Target, an archaeal CBS domain-containing protein: MSFENIPDKKVSELMTGYVLMVEPELTVLETIEKMMEQNFRCIIVTRMAPYKELGFVTRFDIMEKVIGRGKNPFRVRITEIMDKPVYYIAHDATIREAAKIMGENHVCNLPVKKDGNVIGVISSSDIFNEYLSKTA

Starting design, a 69-residue minibinder: MLTREEIIELAMDGFRDSFLEDVREELEAKGKDAKKIGLDDLTPAELRRYERQSAQWWRVLTAFFADDQ

This is the structural model for those sequences.
Amino acid sequence: MSFENIPDKKVSELMTGYVLMVEPELTVLETIEKMMEQNFRCIIVTRMAPYKELGFVTRFDIMEKVIGRGKNPFRVRITEIMDKPVYYIAHDATIREAAKIMGENHVCNLPVKKDGNVIGVISSSDIFNEYLSKTA
Amino acid sequence: MLTREEIIELAMDGFRDSFLEDVREELEAKGKDAKKIGLDDLTPAELRRYERQSAQWWRVLTAFFADDQ
């Protein structure tokens, strides 16, 4: 699928503007419970003292690395299933730039940074739905 | 092509197998023969833990796959 006519709208205009952050010591089970309670599809693994972003986990990571492998979610730490590497995008980048990074690196979600902080997540579904809304 | 129910069932089977492997390892660490441990071989405490964790995982999986916003 080609997004040849993807508009120059900024990532910040289309992204989900909040993120769930979890400490690296949480289990996968505890993390999924937090995701469901707060209706999040992705999480940032973060140590708070001193502040350091450690990784990014998506629903796909949970599906592939836990559910599909029959792992015990009470014993697997969230750090064991993080994406490596994590691909970020600036809040003021275009969604065309976001789509390019996603395609080149085979990822469907990018955490969005502003002033050194993750402030949101943009997904390929967000971009695709924007394209469909303009071509309908 | 697997349904959501089939995926959940496979995940629950995987959890059961992993739980039993953990029990087997605990017995081996104590120097005991732990071959072919099944659910019927669990102590009452182990079975209560399995049942509690199994129920919790099932609820989490069910909600996880119902979230389709």
């Amino acid at each position: 699928m080609s997004f040849e006519n993807i508009p120059d709208k900024k990532v910040s205009e289309l992204m989900t503007g909040y993120v769930l952050m979890v400490e690296p010591e949480l289990t996968v089970l505890e993390t999924i419970e937090k995701m469901m309670e707060q209706n999040f599809r992705c999480i940032i693994v973060t140590r708070m003292a001193p502040y350091k972003e450690l990784g990014f986990v998506t629903r796909f990571d949970i599906m592939e690395k836990v559910i599909g492998r029959g792992k015990n979610p009470f014993r697997v730490r969230i750090t064991e299933i993080m994406d490596k590497p994590v691909y970020y995008i600036a809040h003021d980048a275009t969604i065309r730039e976001a789509a390019k990074i996603m395609g080149e690196n085979h990822v469907c979600n990018l955490p969005v940074k502003k002033d050194g902080n993750v402030i949101g997540v943009i997904s390929s579904s967000d971009i695709f739905n924007e394209y469909l809304s303009k071509t309908a | 092509m697997l349904t959501r129910e089939e995926i959940i069932e496979l995940a629950m089977d995987g959890f059961r197998d992993s739980f039993l492997e953990d029990v087997r390892e605990e017995l081996e660490a104590k120097g005991k023969d732990a071959k072919k441990i099944g659910l019927d071989d669990l102590t009452p405490a182990e079975l209560r833990r399995y049942e509690r964790q199994s129920a919790q995982w099932w609820r989490v999986l069910t909600a996880f796959f119902a979230d389709d916003q």

The site on the target is a hydrophobic patch with a polar rim. Its helices supply Leu29, Ile32, Met36, Ile62, Met63, Val66 and Ile67, along with the charged Glu33 and Arg59. An adjoining target loop presents Asn72, Pro73, Phe74 and Arg75.

The binder's second helix covers the patch with Trp57, Val60, Leu61, Ala63, Phe64 and Phe65. On the same helix, Gln53 and Gln56 rest on target Phe74, and Gln56 hydrogen-bonds to target Glu33. From the first helix, Phe15 lies against the target loop and Asp22 forms a salt bridge with target Arg75. All structures and binding changes described here are a computational model's predictions, not experimental observations.

## Trial 1

The mutations p.Phe15Gln/p.Gln53His/p.Gln56Leu are strongly disfavored by the calculation relative to the starting design. All three original side chains touch target Phe74. The variant cannot be placed reliably, but losing an aromatic ring beside the target loop and a hydrogen bond to target Glu33 could explain the drop.

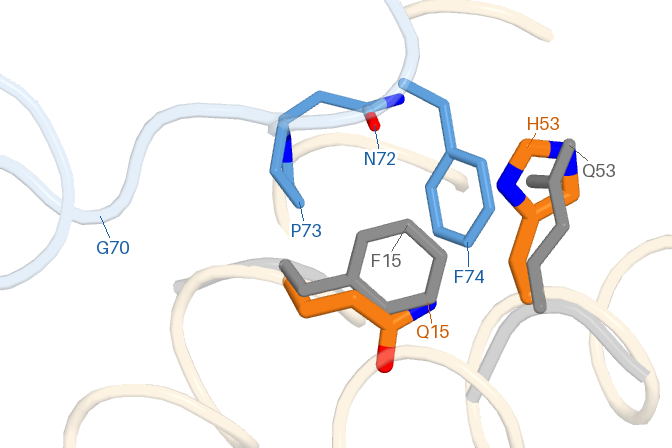
Binder p.Phe15Gln/p.Gln53His overlaid on the earlier pose near target Asn72 and Phe74, with old side chains gray, new ones orange and target residues blue. Dashes in these pictures mark polar contacts in a single prediction; only those that persist from model to model count as bonds in the text.

## Trial 2

With p.Ile7Lys/p.Gln56Arg/p.Asp68Met, predicted affinity is essentially unchanged, and the starting design stays. Binder Arg56 still lies against target Leu29 and Phe74, and its positive charge turns the hydrogen bond with target Glu33 into a salt bridge. Binder positions 7 and 68 only graze the target, before and after.

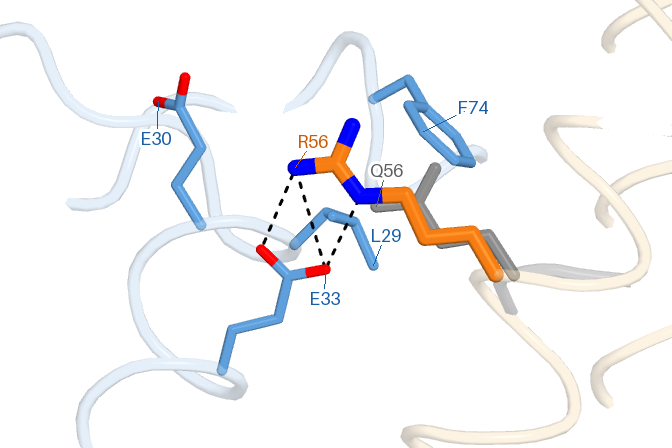
Binder p.Gln56Arg with target Leu29, Glu33 and Phe74.

## Trial 3

Predicted affinity is much lower for p.Ala11His/p.Arg49Lys/p.Asp67Glu. None of the original residues makes more than a glancing contact, and no reliable pose emerges, so the contacts do not explain the loss. Possibly histidine is too large for the space binder Ala11 occupies near target Ile67.

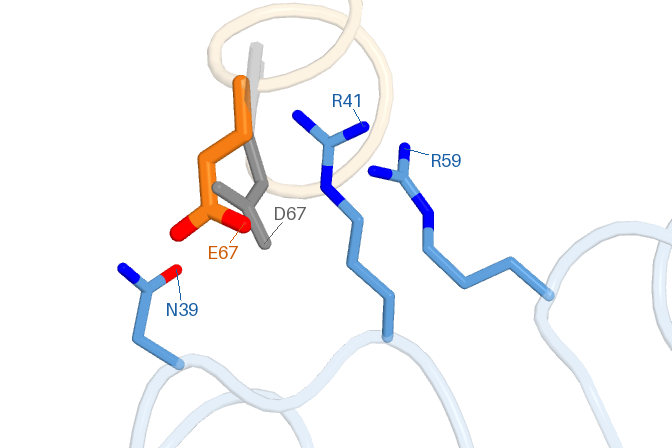
Binder p.Asp67Glu with target Asn39, Arg41 and Arg59.

## Trial 4

The calculation strongly disfavors p.Gln53Val/p.Trp57Ile/p.Phe64Tyr. Binder Trp57 and Phe64 originally span much of the hydrophobic patch, and the variant's placement is uncertain. Valine and isoleucine also branch close to the backbone, which may suit the second helix poorly, but no single mutation can be blamed.

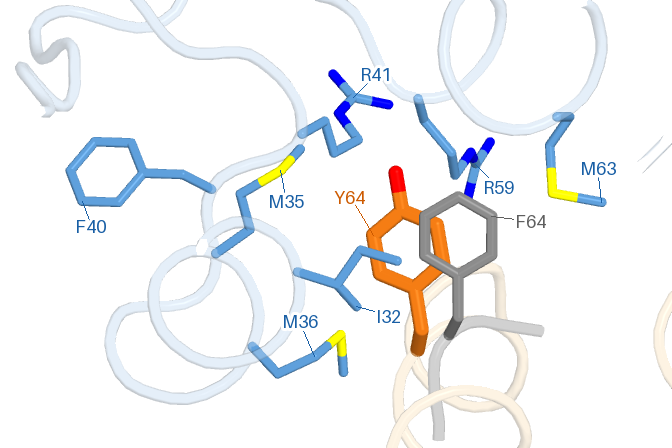
Binder p.Phe64Tyr with target Ile32, Met36, Arg59 and Met63.

## Trial 5

For p.Ala11Leu/p.Asp67Gln/p.Gln69Trp, predicted affinity is far lower. Yet binder Leu11 now rests on target Ile67, and Trp69 in the binder's tail gains a backbone hydrogen bond to target Arg59, which binder Gln67 only brushes. These contacts do not explain the loss, although this is the second poor result involving a larger residue at binder position 11.

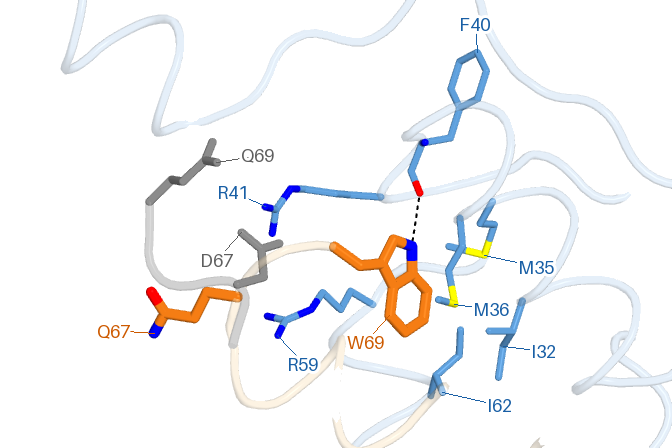
Binder p.Asp67Gln/p.Gln69Trp near target Met36, Arg41 and Arg59, with the old binder overlaid on the new pose.

## Trial 6

The set p.Ile7Arg/p.Gln56Glu/p.Phe64Tyr is disfavored by the calculation. Binder Glu56 puts a negative charge beside target Glu33, where glutamine offered a hydrogen bond, and binder Val60 loses contact with that glutamate. Repulsion is a plausible cause, since binder Tyr64 keeps its packing and even adds a hydrogen bond to the backbone of target Arg59. Binder Arg7 makes no lasting contact.

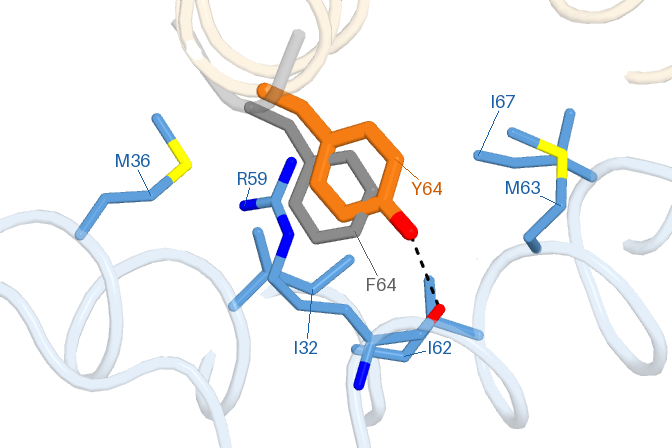
Binder p.Phe64Tyr with target Arg59, Ile62 and Ile67.

## Trial 7

Introducing p.Ala11Ile/p.Phe15Gln/p.Asp22Gln makes predicted affinity much lower. The binder gains bulk at position 11, gives up the ring against target Asn72 and Phe74, and loses the charge paired with target Arg75. Without a dependable pose, these effects remain only candidate explanations.

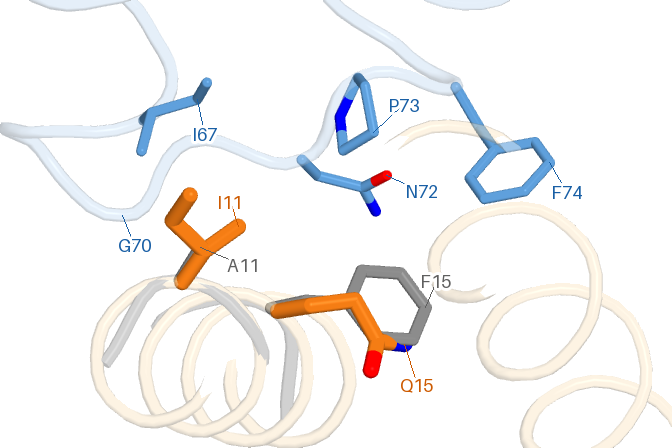
Binder p.Ala11Ile/p.Phe15Gln overlaid on the earlier pose near target Ile67, Asn72 and Phe74.

## Trial 8

The combination p.Phe15Leu/p.Gln56Lys/p.Ala63Pro is heavily disfavored by the calculation. Binder Ala63 sits in a helix against target Met36, and proline, lacking a backbone amide hydrogen, may distort that helix. The other two mutations alter residues that touch target Phe74. The new contacts cannot be assigned reliably.

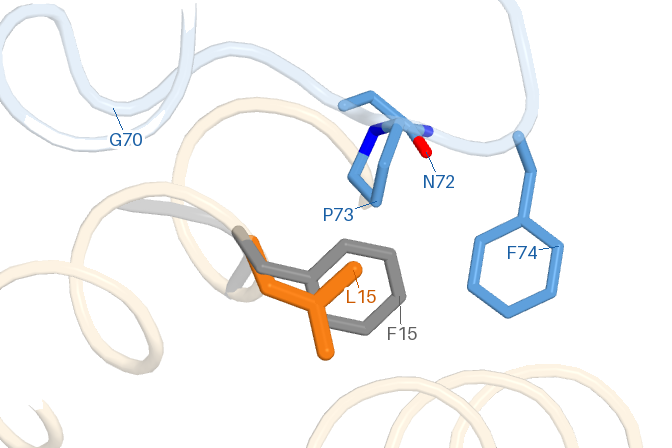
Binder p.Phe15Leu overlaid on the earlier pose near target Asn72, Pro73 and Phe74.

## Trial 9

With p.Asp22Asn/p.Ala63Lys/p.Asp67Ser, predicted affinity is higher, and this becomes the best design so far. Binder Asn22 gives up the salt bridge but stays against target Arg75 and hydrogen-bonds to target Asn72. Binder Ser18 also gains a hydrogen bond, to the backbone of target Gly70. Since binder Lys63 and Ser67 only skim the surface, a better fit to the target loop may be responsible. All three mutations are carried forward.

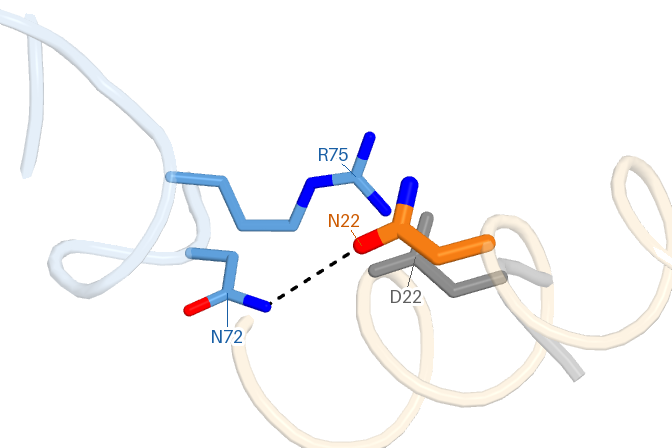
Binder p.Asp22Asn with target Asn72 and Arg75.

## Trial 10

Against the new best design so far, p.Asn22Leu/p.Trp57Met/p.Phe64Trp is strongly disfavored by the calculation. Leucine cannot reproduce the side-chain hydrogen bond to target Asn72, and methionine replaces a rigid ring with a flexible chain. Tryptophan may overfill the space binder Phe64 occupies among target Met36, Ile62 and Met63, though there is no trustworthy pose to check.

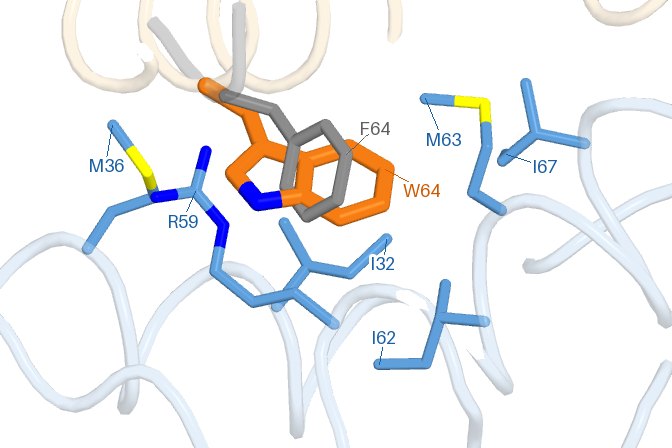
Binder p.Phe64Trp with target Met36, Arg59, Ile62 and Met63.

## Trial 11

Predicted affinity stays about level with p.Ile7Lys/p.Gln56Arg/p.Arg59Lys, which is not kept. Binder Arg56 again forms a salt bridge with target Glu33, while neither new lysine holds a contact. The hydrogen bond from binder Ser18 shifts from the backbone of target Gly70 to that of Asn72. Once more, an attractive charge pair comes with no net gain.

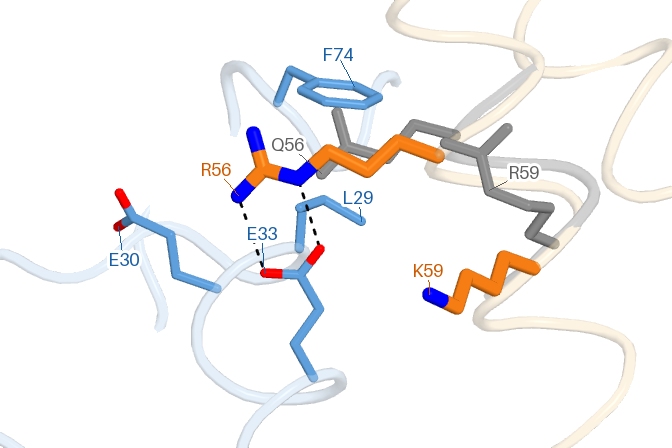
Binder p.Gln56Arg/p.Arg59Lys with target Leu29, Glu33 and Phe74.

## Trial 12

The calculation disfavors p.Phe15Tyr/p.Phe19His/p.Asn22Asp. Each new residue keeps its predecessor's contacts with the target loop, including the hydrogen bond from binder position 22 to target Asn72, so that bond does not require asparagine. The visible loss is the bond between binder Ser18 and target Gly70, which alone is weak evidence for a cause.

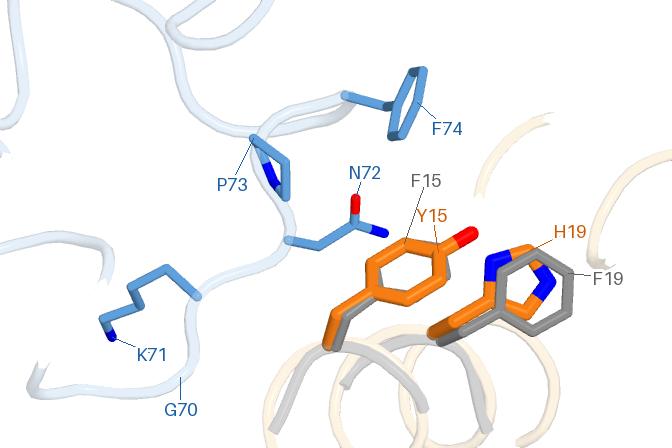
Binder p.Phe15Tyr/p.Phe19His with target Gly70, Asn72 and Phe74.

## Trial 13

For p.Gln56Lys/p.Phe64Trp/p.Phe65Tyr, predicted affinity is much lower. Both original phenylalanines lie on target Met63 and Ile67. The variant has no well-defined pose, but a larger ring and an added hydroxyl may fit this nonpolar surface poorly. Lysine also replaces the binder's hydrogen-bond partner for target Glu33.

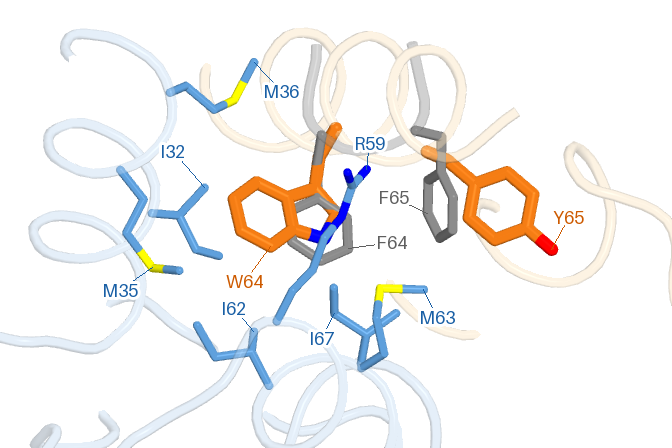
Binder p.Phe64Trp/p.Phe65Tyr with target Arg59, Met63 and Ile67.

## Trial 14

The aromatic exchanges p.Phe15Tyr/p.Trp57Phe/p.Phe65Tyr are strongly disfavored by the calculation. They shrink the ring that reaches from target Leu29 to Pro73 and add hydroxyls at positions facing target Phe74 and Met63. With the pose uncertain, the cause is unresolved, but keeping residues aromatic is evidently not enough.

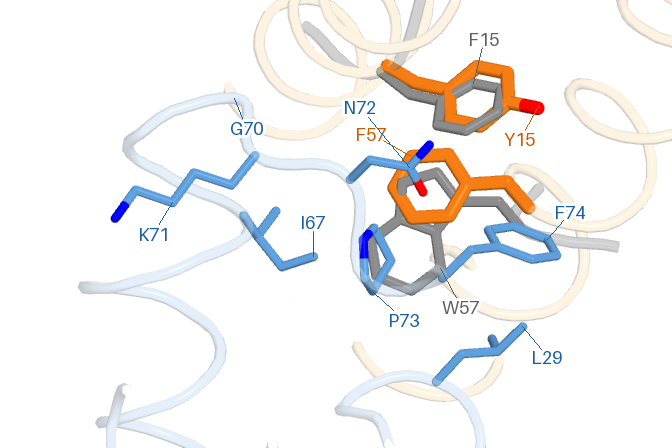
Binder p.Phe15Tyr/p.Trp57Phe with target Leu29, Ile67, Pro73 and Phe74.

## Trial 15

Predicted affinity is far lower after p.Glu26Tyr/p.Gln53Val/p.Phe65Trp. The binder loses a negative charge near target Arg75 and the glutamine resting on target Phe74. No reliable placement is found, but a third poor result with a larger residue at binder position 65 suggests limited room beside target Met63 and Ile67.

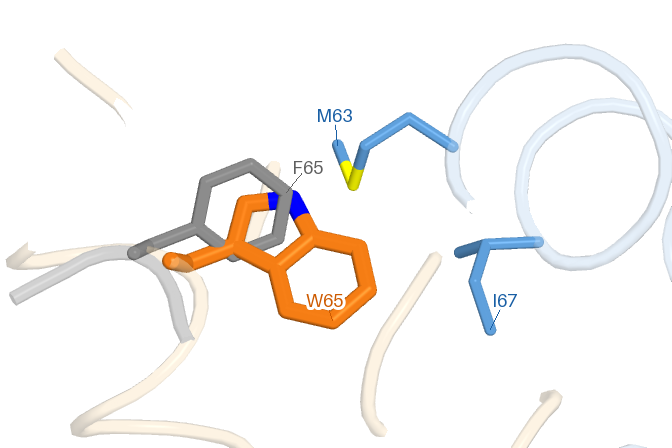
Binder p.Phe65Trp with target Met63 and Ile67.

## Trial 16

The calculation is roughly indifferent to p.Ser18Ala/p.Gln53Glu/p.Trp57Tyr, so the best design so far stands. Of the tryptophan's broad contacts, binder Tyr57 retains only target Pro73. Binder Glu53 stays on target Phe74, binder Ala18 trades a hydrogen bond for packing against target Lys71 and Asn72, and binder Arg49 approaches the like-charged target Arg75. Either the lost contacts are dispensable or another change compensates.

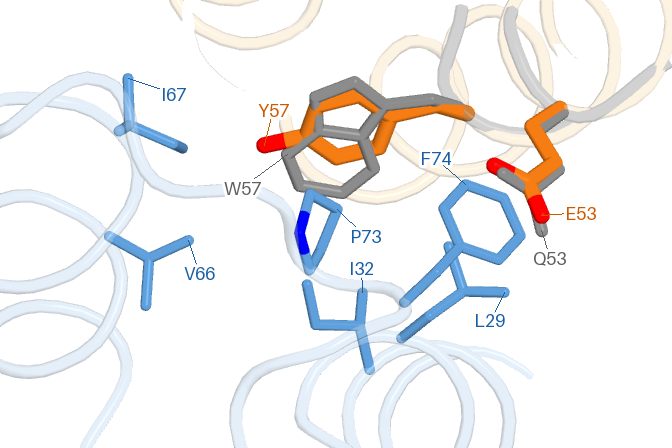
Binder p.Gln53Glu/p.Trp57Tyr with target Leu29, Ile67, Pro73 and Phe74.

## Trial 17

The set p.Ser18Ala/p.Phe65Leu/p.Ser67Asp is favored by the calculation and carried forward. Binder Ala18, a good helix former, rests on target Asn72 without the bond to Gly70. Binder Leu65 keeps target Met63 but releases Ile67, and the restored binder Asp67 lightly touches target Arg41 and Arg59. Binder Val60 leaves target Glu33 and joins binder Lys63 on target Met36, while binder Phe64 gains target Ile32. The smaller leucine may let the helix settle onto the patch, though its effect is not isolated.

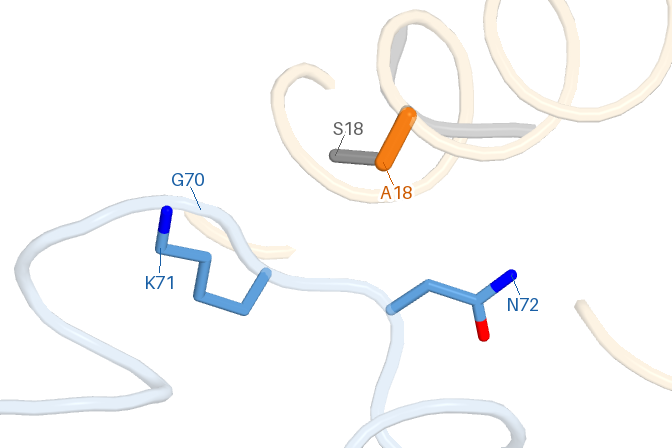
Binder p.Ser18Ala with target Gly70, Lys71 and Asn72.

## Trial 18

With p.Ala18Thr/p.Val60Tyr/p.Lys63Tyr, predicted affinity is much lower than for the best design so far. Binder Thr18 hydrogen-bonds to the backbone of target Asn72, and binder Tyr63 stays on target Met36. Binder Tyr60 bonds to target Glu33, but binder Gln56 loses its own bond there, and binder Phe64 loses target Met36. A large ring at position 60 may displace its neighbors.

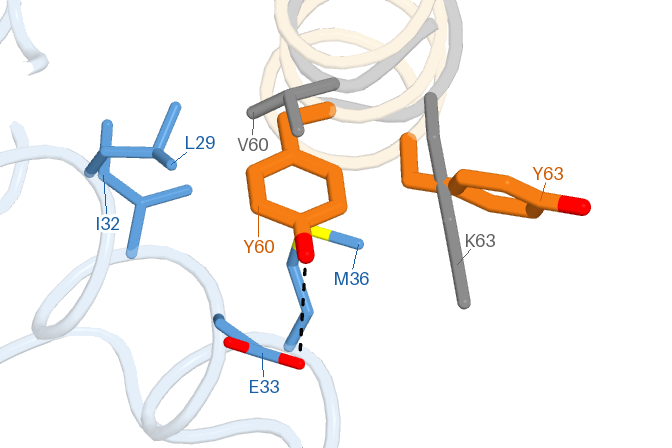
Binder p.Val60Tyr/p.Lys63Tyr with target Leu29, Ile32, Glu33 and Met36.

## What the target wants

The best design overall comes from trial 17: MLTREEIIELAMDGFRDAFLENVREELEAKGKDAKKIGLDDLTPAELRRYERQSAQWWRVLTKFLADDQ

It differs from the start by p.Ser18Ala/p.Asp22Asn/p.Ala63Lys/p.Phe65Leu. Its predicted affinity is much higher, and its interface is modelled with confidence.

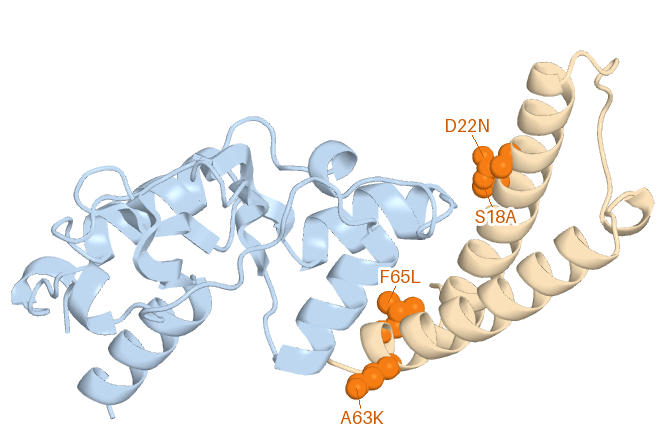
The final complex, with the target pale blue, the binder pale orange and side chains that differ from the start as orange spheres.

The predictions favor a hydrophobic face on the binder's second helix, with Trp57 and Phe64 spanning the patch and the smaller Val60, Leu61 and Leu65 filling in. Tyrosine at 57 is tolerated in one combination. At the rim, binder Gln53 rests on target Phe74 and binder Lys63 on target Met36, while binder position 56 suits glutamine or arginine as a partner for target Glu33.

Along the target loop, the favored binder has Phe15 against target Asn72, Pro73 and Phe74, a small residue at 18, and Asn22 hydrogen-bonding to target Asn72. Binder Glu26 supplies the salt bridge to target Arg75.

Because every trial changes three residues, advice on single positions is an inference. The predictions argue against enlarging binder positions 11, 60, 64 or 65, replacing Phe15, putting proline in the second helix, or facing target Glu33 with a negative charge. They favor side chains sized to the available space, and an extra hydrogen bond or salt bridge is no guarantee of higher predicted affinity.